The target was a HAD domain-containing protein from Herbaspirillum, possibly just one domain of it, and the binder was a nanobody.

Target sequence: MNVLFLDIDGVLNGYRSLIGLGAYPHAVKEDQRERFDWVAVGMIRRVCEECDVSIVLSSSWRIGMDNTHEIANFLDLPIIDKTPYHNDRNSCRGYEIADWLMCNLHERYAIIDDDSDMLPDQKPYFVQTEHKNGMQVEHYLKLRRIFGNPDKSLEKSCNLTFLEGE

Starting nanobody: EVQLQASGGGLVQPGGSLRLSCAASGITLPFKLTSWYRQAPGKQREVVATITKKDSTVYQDSVEGRFTISRDMAKNTVYLQMNSLKPEDTAVYFCNAFLFRGYVEEYWGQGTQVTVSS

Computed backbone of the complex, before any changes:
């Protein structure tokens, strides 16, 4: 089973989508549907379909969430679980992801997030976005490489050497 | 209505074998994921093996090489073949499945007891 640890803020939204769409999304509600970067959501869905990936939410969007089914259904993404939340100390995304990985089965994993507080052994599998843009084409290509299913045609078109210099 | 029925548990000696079955009704396989979980007395439920819609399999380290998860599409059933059983494999075993067709549905079967005693 391949697993993607997905953050929402700075991945499925950012300053680019705030400017273009007029607001940030704060909840999975119908009146906020058009505030999401649906191109980014579509790229995540494509990775999941083509690489046999299931999603574990690593986002702070754990508010009032006993399970992930509502957000999975709203986004049309294969979200099956969420990482544990450590609210009694400094919240560290890397430790929360490590706890999930220790207790659950996976073959390959990747992390997409705009924060940088990942553990050293997680960094080869970490795709860092910039909050101003959210998820872009280079992040899609990196995720595909991590999951062992590179899109060689698109890598060629996007000049893979440029992606490696980032 | 989708239902999962786990069966095949029992009492066995160390080194013995059992085959668990997770039969689905109300829908035809495949689920996106089907997993076997186990829960020993006083312990948290833990995942043992998973099979994907594309027949990719993954195992907990303690059971890899001894347990095999498989699927029979004609019988609408996922199996867990448990070989070389040890006393530490004693637990209630549960099957779990995720269905994804534009939305996510999760299903749990009833538990089946596996007891490995000398």

The site on the target centred on a loop running from D76 through L77, P78 and I79 to I80. On one side lay helical H69, A72 and N73. On the other lay M1, the stretch from D52 to S54 and a helix bearing R45, C48, E49 and E50, with L105 and E107 farther out. Residues are numbered sequentially along each chain, without an antibody numbering scheme. All structures and effects on binding here were a model's predictions, and none was measured.

Round 1 tried K32Y/F98E, a probable impairment. The binder's K32, in CDR1, had rested against the target's P78, and F98, in CDR3, against its I80. The variant could not be placed reliably on the target. A carboxylate is a poor partner for isoleucine, but the two mutations shared the result.

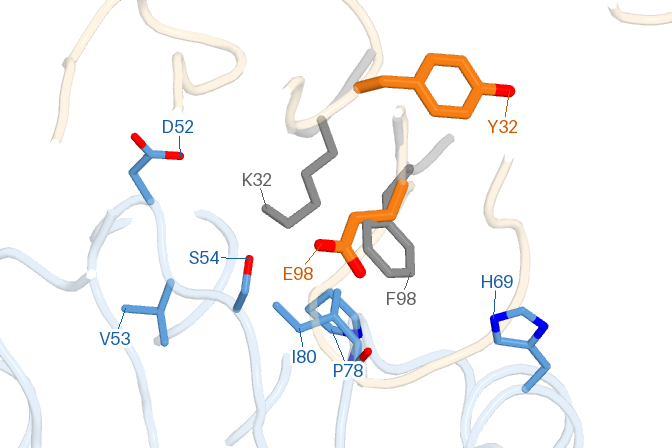
K32Y/F98E laid onto the earlier pose near P78 and I80, with old side chains gray, new ones orange and target residues blue, as in all close-ups. The close-ups each come from a single predicted structure, whose polar contacts are dashed; some don't hold up in repeat predictions, and the text doesn't count them.

Round 2 tried F98Y alone, and the starting design remained the better predicted binder. Phenylalanine had lain against the target's I80, whereas tyrosine gave no dependable pose. The two differ only by a hydroxyl, so this spot may have lacked room or a polar partner at the ring's tip.

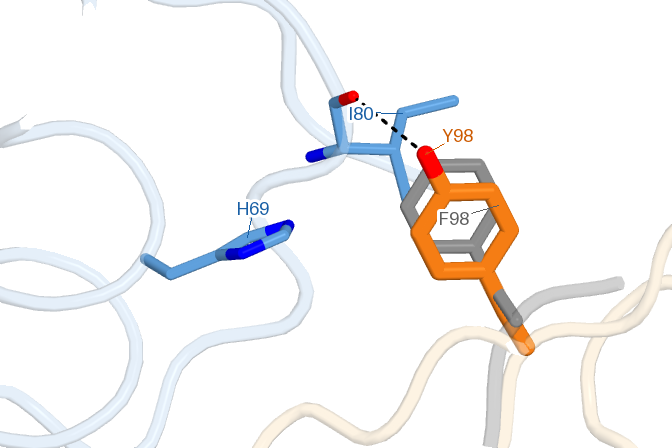
F98Y beside the target's H69 and I80.

In round 3, Y59D left the nanobody a weaker predicted binder. Y59, in CDR2, had only grazed the target's L105, yet with aspartate the placement became uncertain. So faint a contact did not explain the loss.

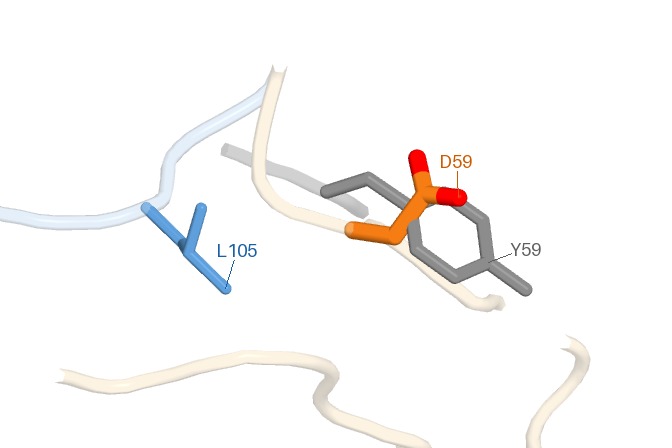
Y59D near the target's L105.

Round 4 brought T50Y/F100I, a likely setback. T50, in CDR2, had just brushed the target's L105, while F100, in CDR3, had covered D76, L77 and P78. No convincing complex emerged. Isoleucine may have covered that loop less well than a flat ring, or the tyrosine may have been too bulky.

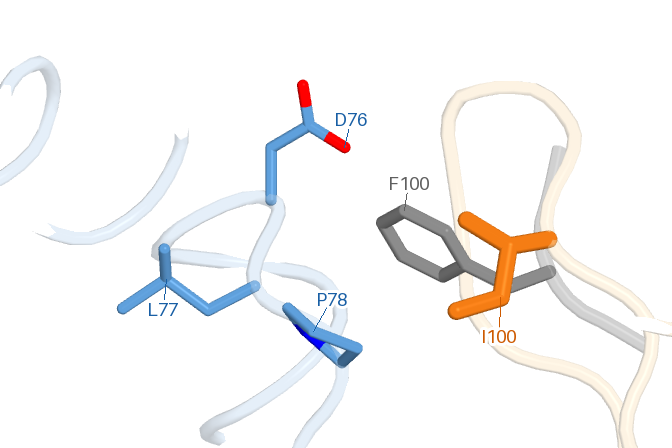
F100I at the target's D76, L77 and P78.

Round 5 tested Y103T, and the variant was the better predicted binder of the two. Threonine at this CDR3 position leaned on the target's N73 as tyrosine had, and elsewhere the binder's V58 gained contact with E107. A small polar side chain was apparently enough beside asparagine, and may have let the nanobody settle differently. Y103T was carried forward.

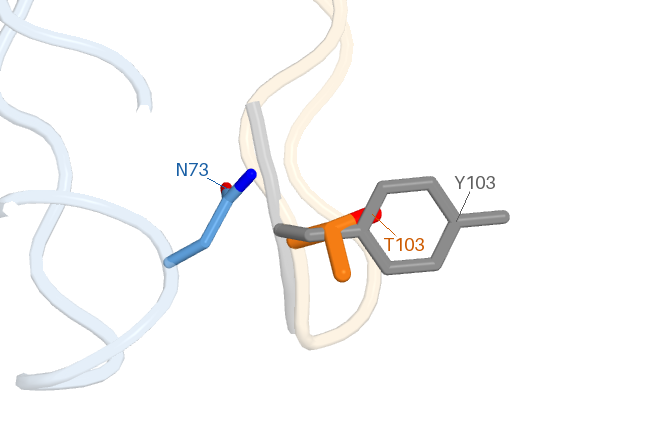
Y103T beside the target's N73.

In round 6, Y59D/F100L made for a much weaker predicted binder. It removed both the tyrosine near the target's L105 and the ring over D76, L77 and P78, and the pose became unreliable. Because Y59D had already done poorly alone, the result said little about leucine.

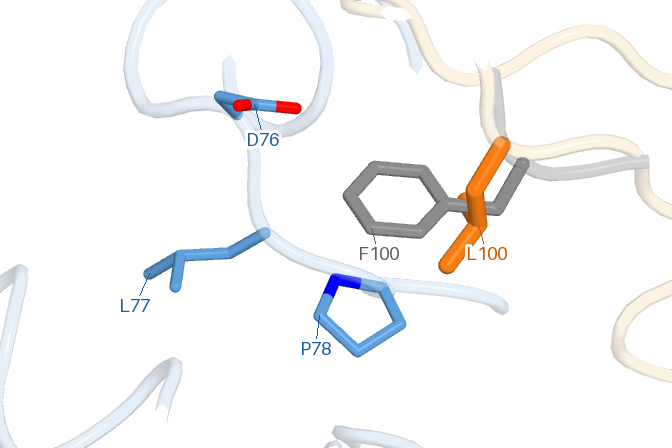
F100L at the target's D76, L77 and P78.

Round 7 tried T52G/E106Y, probably a severe impairment. The binder's T52, in CDR2, had touched the target's M1 and hydrogen-bonded to D52, while E106, in CDR3, had skimmed H69. The model could not position the variant with confidence. Glycine has no hydroxyl to offer an aspartate, a plausible cost, though the new tyrosine may also have mattered.

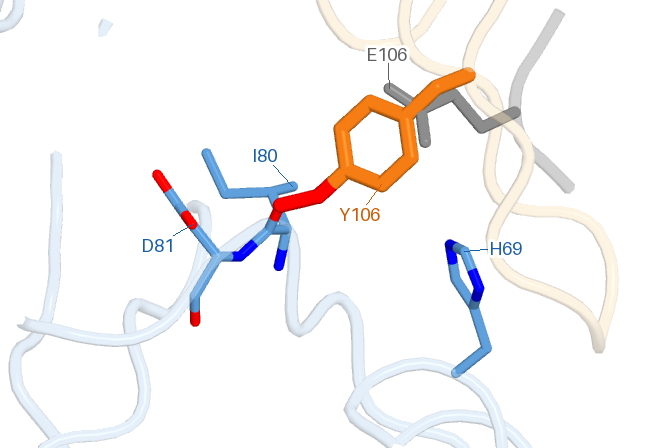
E106Y near the target's H69, I80 and D81.

Round 8 tested K32Y by itself, and the best design so far was predicted to bind far better than the variant. In that design, K32 hydrogen-bonded to the backbone of the target's V53 and lay against S54 and P78. Tyrosine yielded no trustworthy pose, perhaps because CDR1, as it then stood, could not seat a rigid ring in place of flexible lysine.

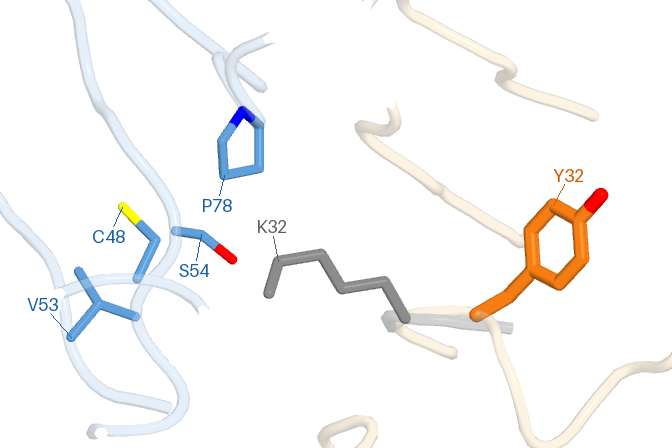
K32Y laid onto the earlier pose, among the target's C48, V53, S54 and P78.

In round 9, T28D left the nanobody much weaker in the prediction. T28, in CDR1, had made no lasting contact with the target, yet aspartate left the binding mode unresolved. The contacts offered no explanation.

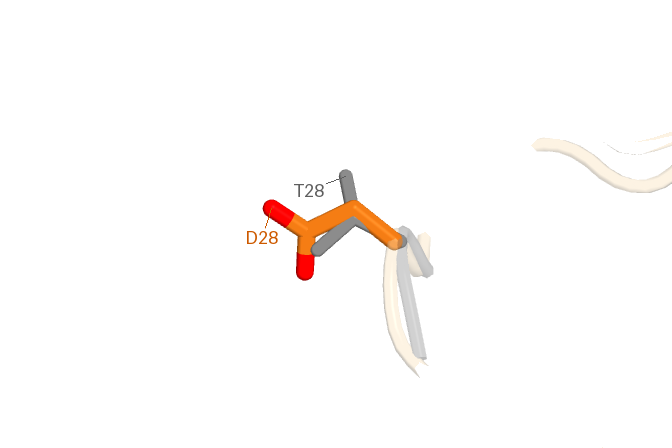
T28D, with no target residue close enough to be drawn.

Round 10 brought S56I/F98Y, a probable large loss. S56, in CDR2, had hydrogen-bonded to the target's E107, and F98 had met I80. The variant had no credible pose. Isoleucine cannot replace that hydrogen bond, but F98Y had been unfavorable alone and might have accounted for the loss.

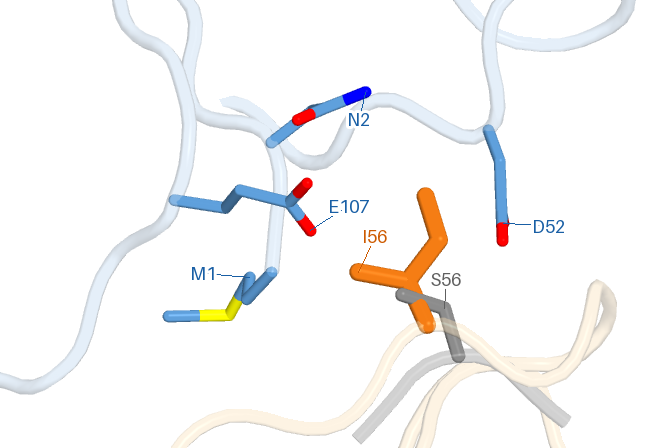
S56I near the target's M1, N2, D52 and E107.

Round 11 tested L29E/K32Y, and this variant was by far the better predicted binder. Neither leucine nor glutamate at CDR1 position 29 touched the target consistently. Y32 kept lysine's hydrogen bond to the V53 backbone and its contacts with S54 and P78. Elsewhere, the binder's E106 gained a hydrogen bond to H69, while T103 left N73.

Only L29E separated this variant from that of round 8, so it made the difference when tyrosine was present. It may have reshaped CDR1 so that the ring could sit against the proline, although the contacts did not show how, and L29E was never tried alone. Both mutations were kept.

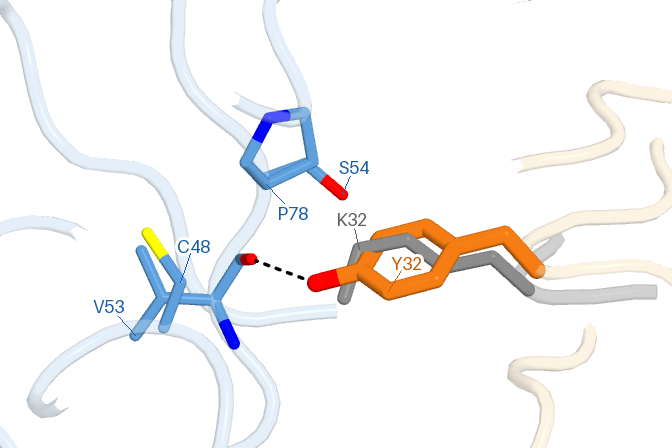
K32Y among the target's C48, V53, S54 and P78.

In round 12, T52S/F98I gave an about equally good predicted binder. Serine held the hydrogen bond to the target's D52 but lost M1, and isoleucine scarcely reached I80. The binder's T103 returned to N73, and E106 lost its bond to H69. This suggested that the hydroxyl at 52 mattered more than the methyl, and that a ring at 98 was not essential. Neither mutation was retained.

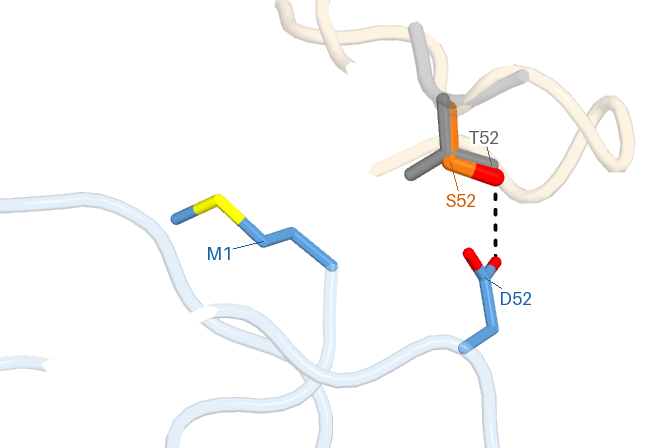
T52S beside the target's M1 and D52.

Round 13 tried K54S/S56R in CDR2, a probable impairment. K54 had hydrogen-bonded to the backbone of the target's E49 and rested on D52, which serine hardly reached. S56 had by then only skirted M1, D52 and E107, whereas arginine formed salt bridges with both acids. Exposed salt bridges often yield little because water competes for the charges, and these may not have repaid the loss of lysine's contacts.

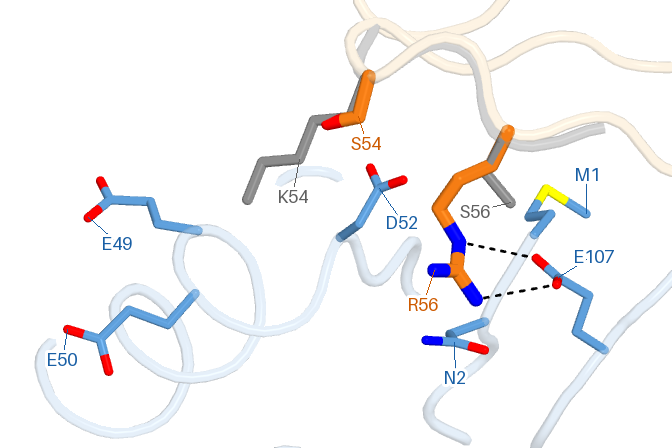
K54S/S56R near the target's E49, E50, D52 and E107.

Round 14 tested F98H/F100Y, and the prediction preferred the variant to the best design so far. H98 stayed against the target's I80. F100 had been covering L77 and P78, and Y100 kept both while also lying on D76 and hydrogen-bonding to its side chain and backbone. The binder's T103 regained N73 and V104 gained P78, although E106 lost its bond to H69. A ring tipped with a hydroxyl seemed well matched to a greasy loop edged by an acid, but its share could not be separated from histidine's. Both were carried forward.

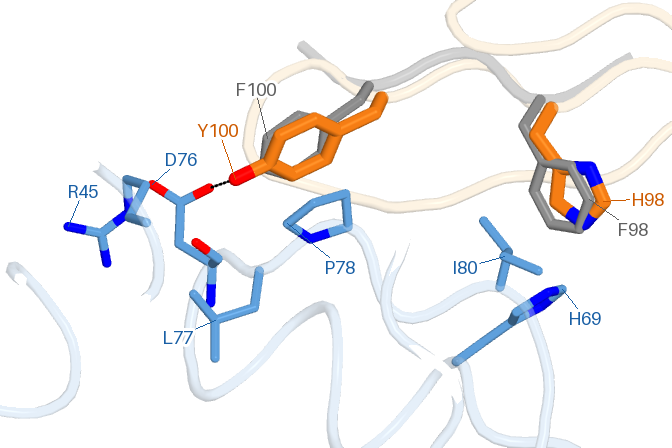
F98H/F100Y along the target's D76, L77, P78 and I80.

In round 15, L33F/Y100L left a far weaker predicted binder. L33, in CDR1, had sat against the target's M1 and I80, and Y100 had gripped the D76 loop. The complex was no longer confidently modelled. Phenylalanine may have crowded position 33, and leucine could supply neither tyrosine's flat face nor its hydrogen bonds.

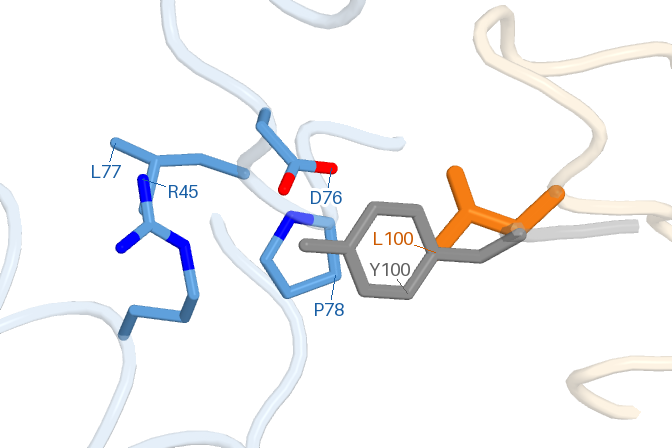
Y100L near the target's R45, D76, L77 and P78.

Round 16 brought G102A/V104L in CDR3, probably a major setback. G102 had lightly touched the target's N73 and D76. V104 had nestled against H69, A72 and P78, with its backbone hydrogen-bonded to N73. The variant found no reliable placement. Both mutations added bulk, so either might have pushed the loop off the helix, and alanine might also have disfavored a turn that glycine allowed.

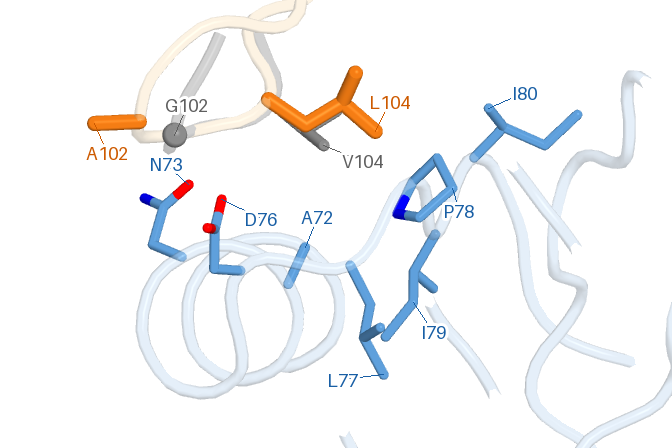
G102A/V104L near the target's A72, N73, D76 and P78.

Round 17 tested Y59H/Y100W, and the best design so far remained much the stronger predicted binder. H59 grazed the target's L105 as tyrosine had. W100 still covered the D76 loop and additionally reached R45, C48 and E49, keeping a hydrogen bond to D76 but losing the one to its backbone. The binder's Y32, K54 and S56 gained hydrogen bonds to the C48 backbone, the E50 backbone and E107, respectively, while V58 left E107. The wider footprint did not explain so large a loss. Tryptophan may have strained the fit, but position 59 had already proved sensitive.

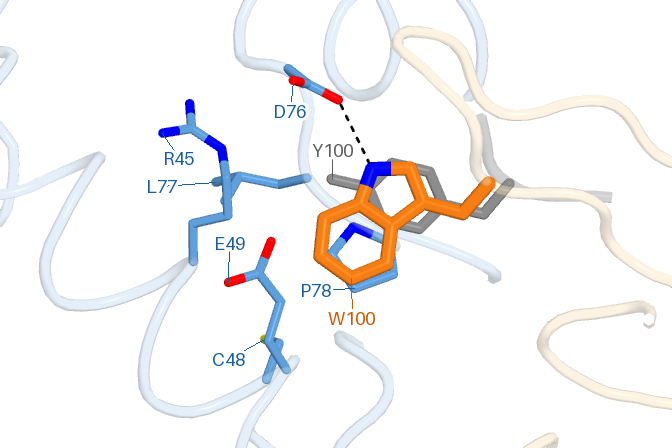
Y100W among the target's R45, C48, E49, D76, L77 and P78.

In round 18, L33R/H98I made the nanobody a weaker predicted binder. R33 kept the target's M1 and hydrogen-bonded to S54, but gave up leucine's contact with I80. I98 touched I80 as histidine had. Since isoleucine at 98 had been tolerated in round 12, albeit in another background, a charge in the hydrophobic spot at 33 was the likelier cause.

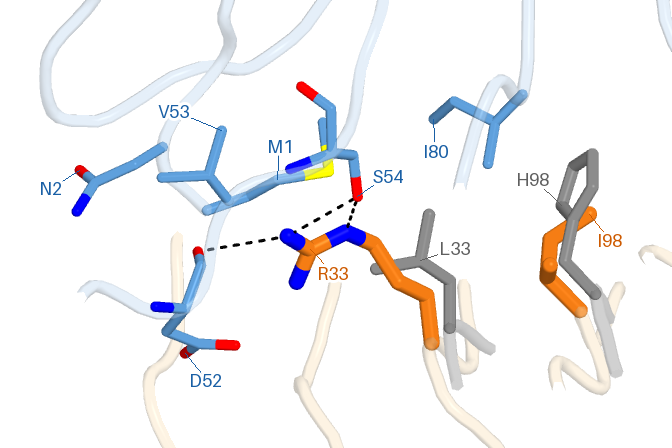
L33R/H98I near the target's M1, S54 and I80.

The best design overall came from round 14 and carried L29E/K32Y/F98H/F100Y/Y103T. It was predicted to bind far better than the starting nanobody, with a confidently modelled interface.

Final nanobody: EVQLQASGGGLVQPGGSLRLSCAASGITEPFYLTSWYRQAPGKQREVVATITKKDSTVYQDSVEGRFTISRDMAKNTVYLQMNSLKPEDTAVYFCNAHLYRGTVEEYWGQGTQVTVSS

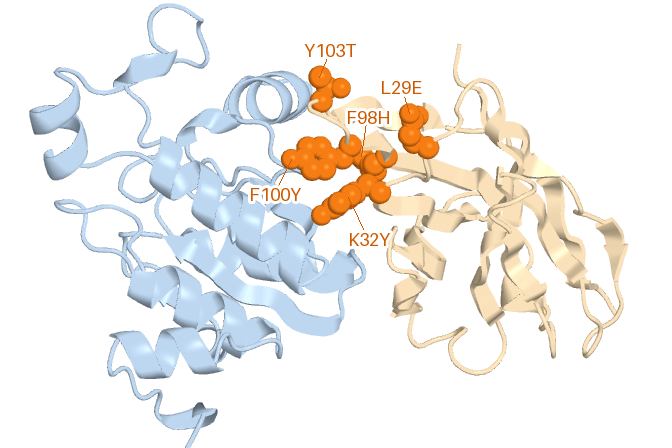
The whole final complex, with the target pale blue, the binder pale orange and side chains that differ from the start as orange spheres.

Taken together, the predictions favored a binder that covered the target's P78 and I80 and placed hydrogen bonds around them. In CDR3, that meant tyrosine at 100 over the D76 loop, histidine or a hydrophobic side chain without a hydroxyl at 98, and compact G102, T103 and V104 along the helix. In CDR1, they favored leucine at 33 against M1 and I80, and tyrosine at 32 only when glutamate accompanied it at 29. In CDR2, they favored a small hydroxyl at 52 for the target's D52 and lysine at 54 for the E49 backbone, with V58 and framework V47 meeting L105.

The clearest mutations to avoid were F98Y, Y59D, T28D and unaccompanied K32Y, each predicted to weaken binding on its own. Aliphatic residues or tryptophan at 100, bulk or charge at 33, and larger residues at 102 and 104 were also disfavored, though only ever in pairs of mutations. Extra contacts, even salt bridges, did not guarantee better predicted binding.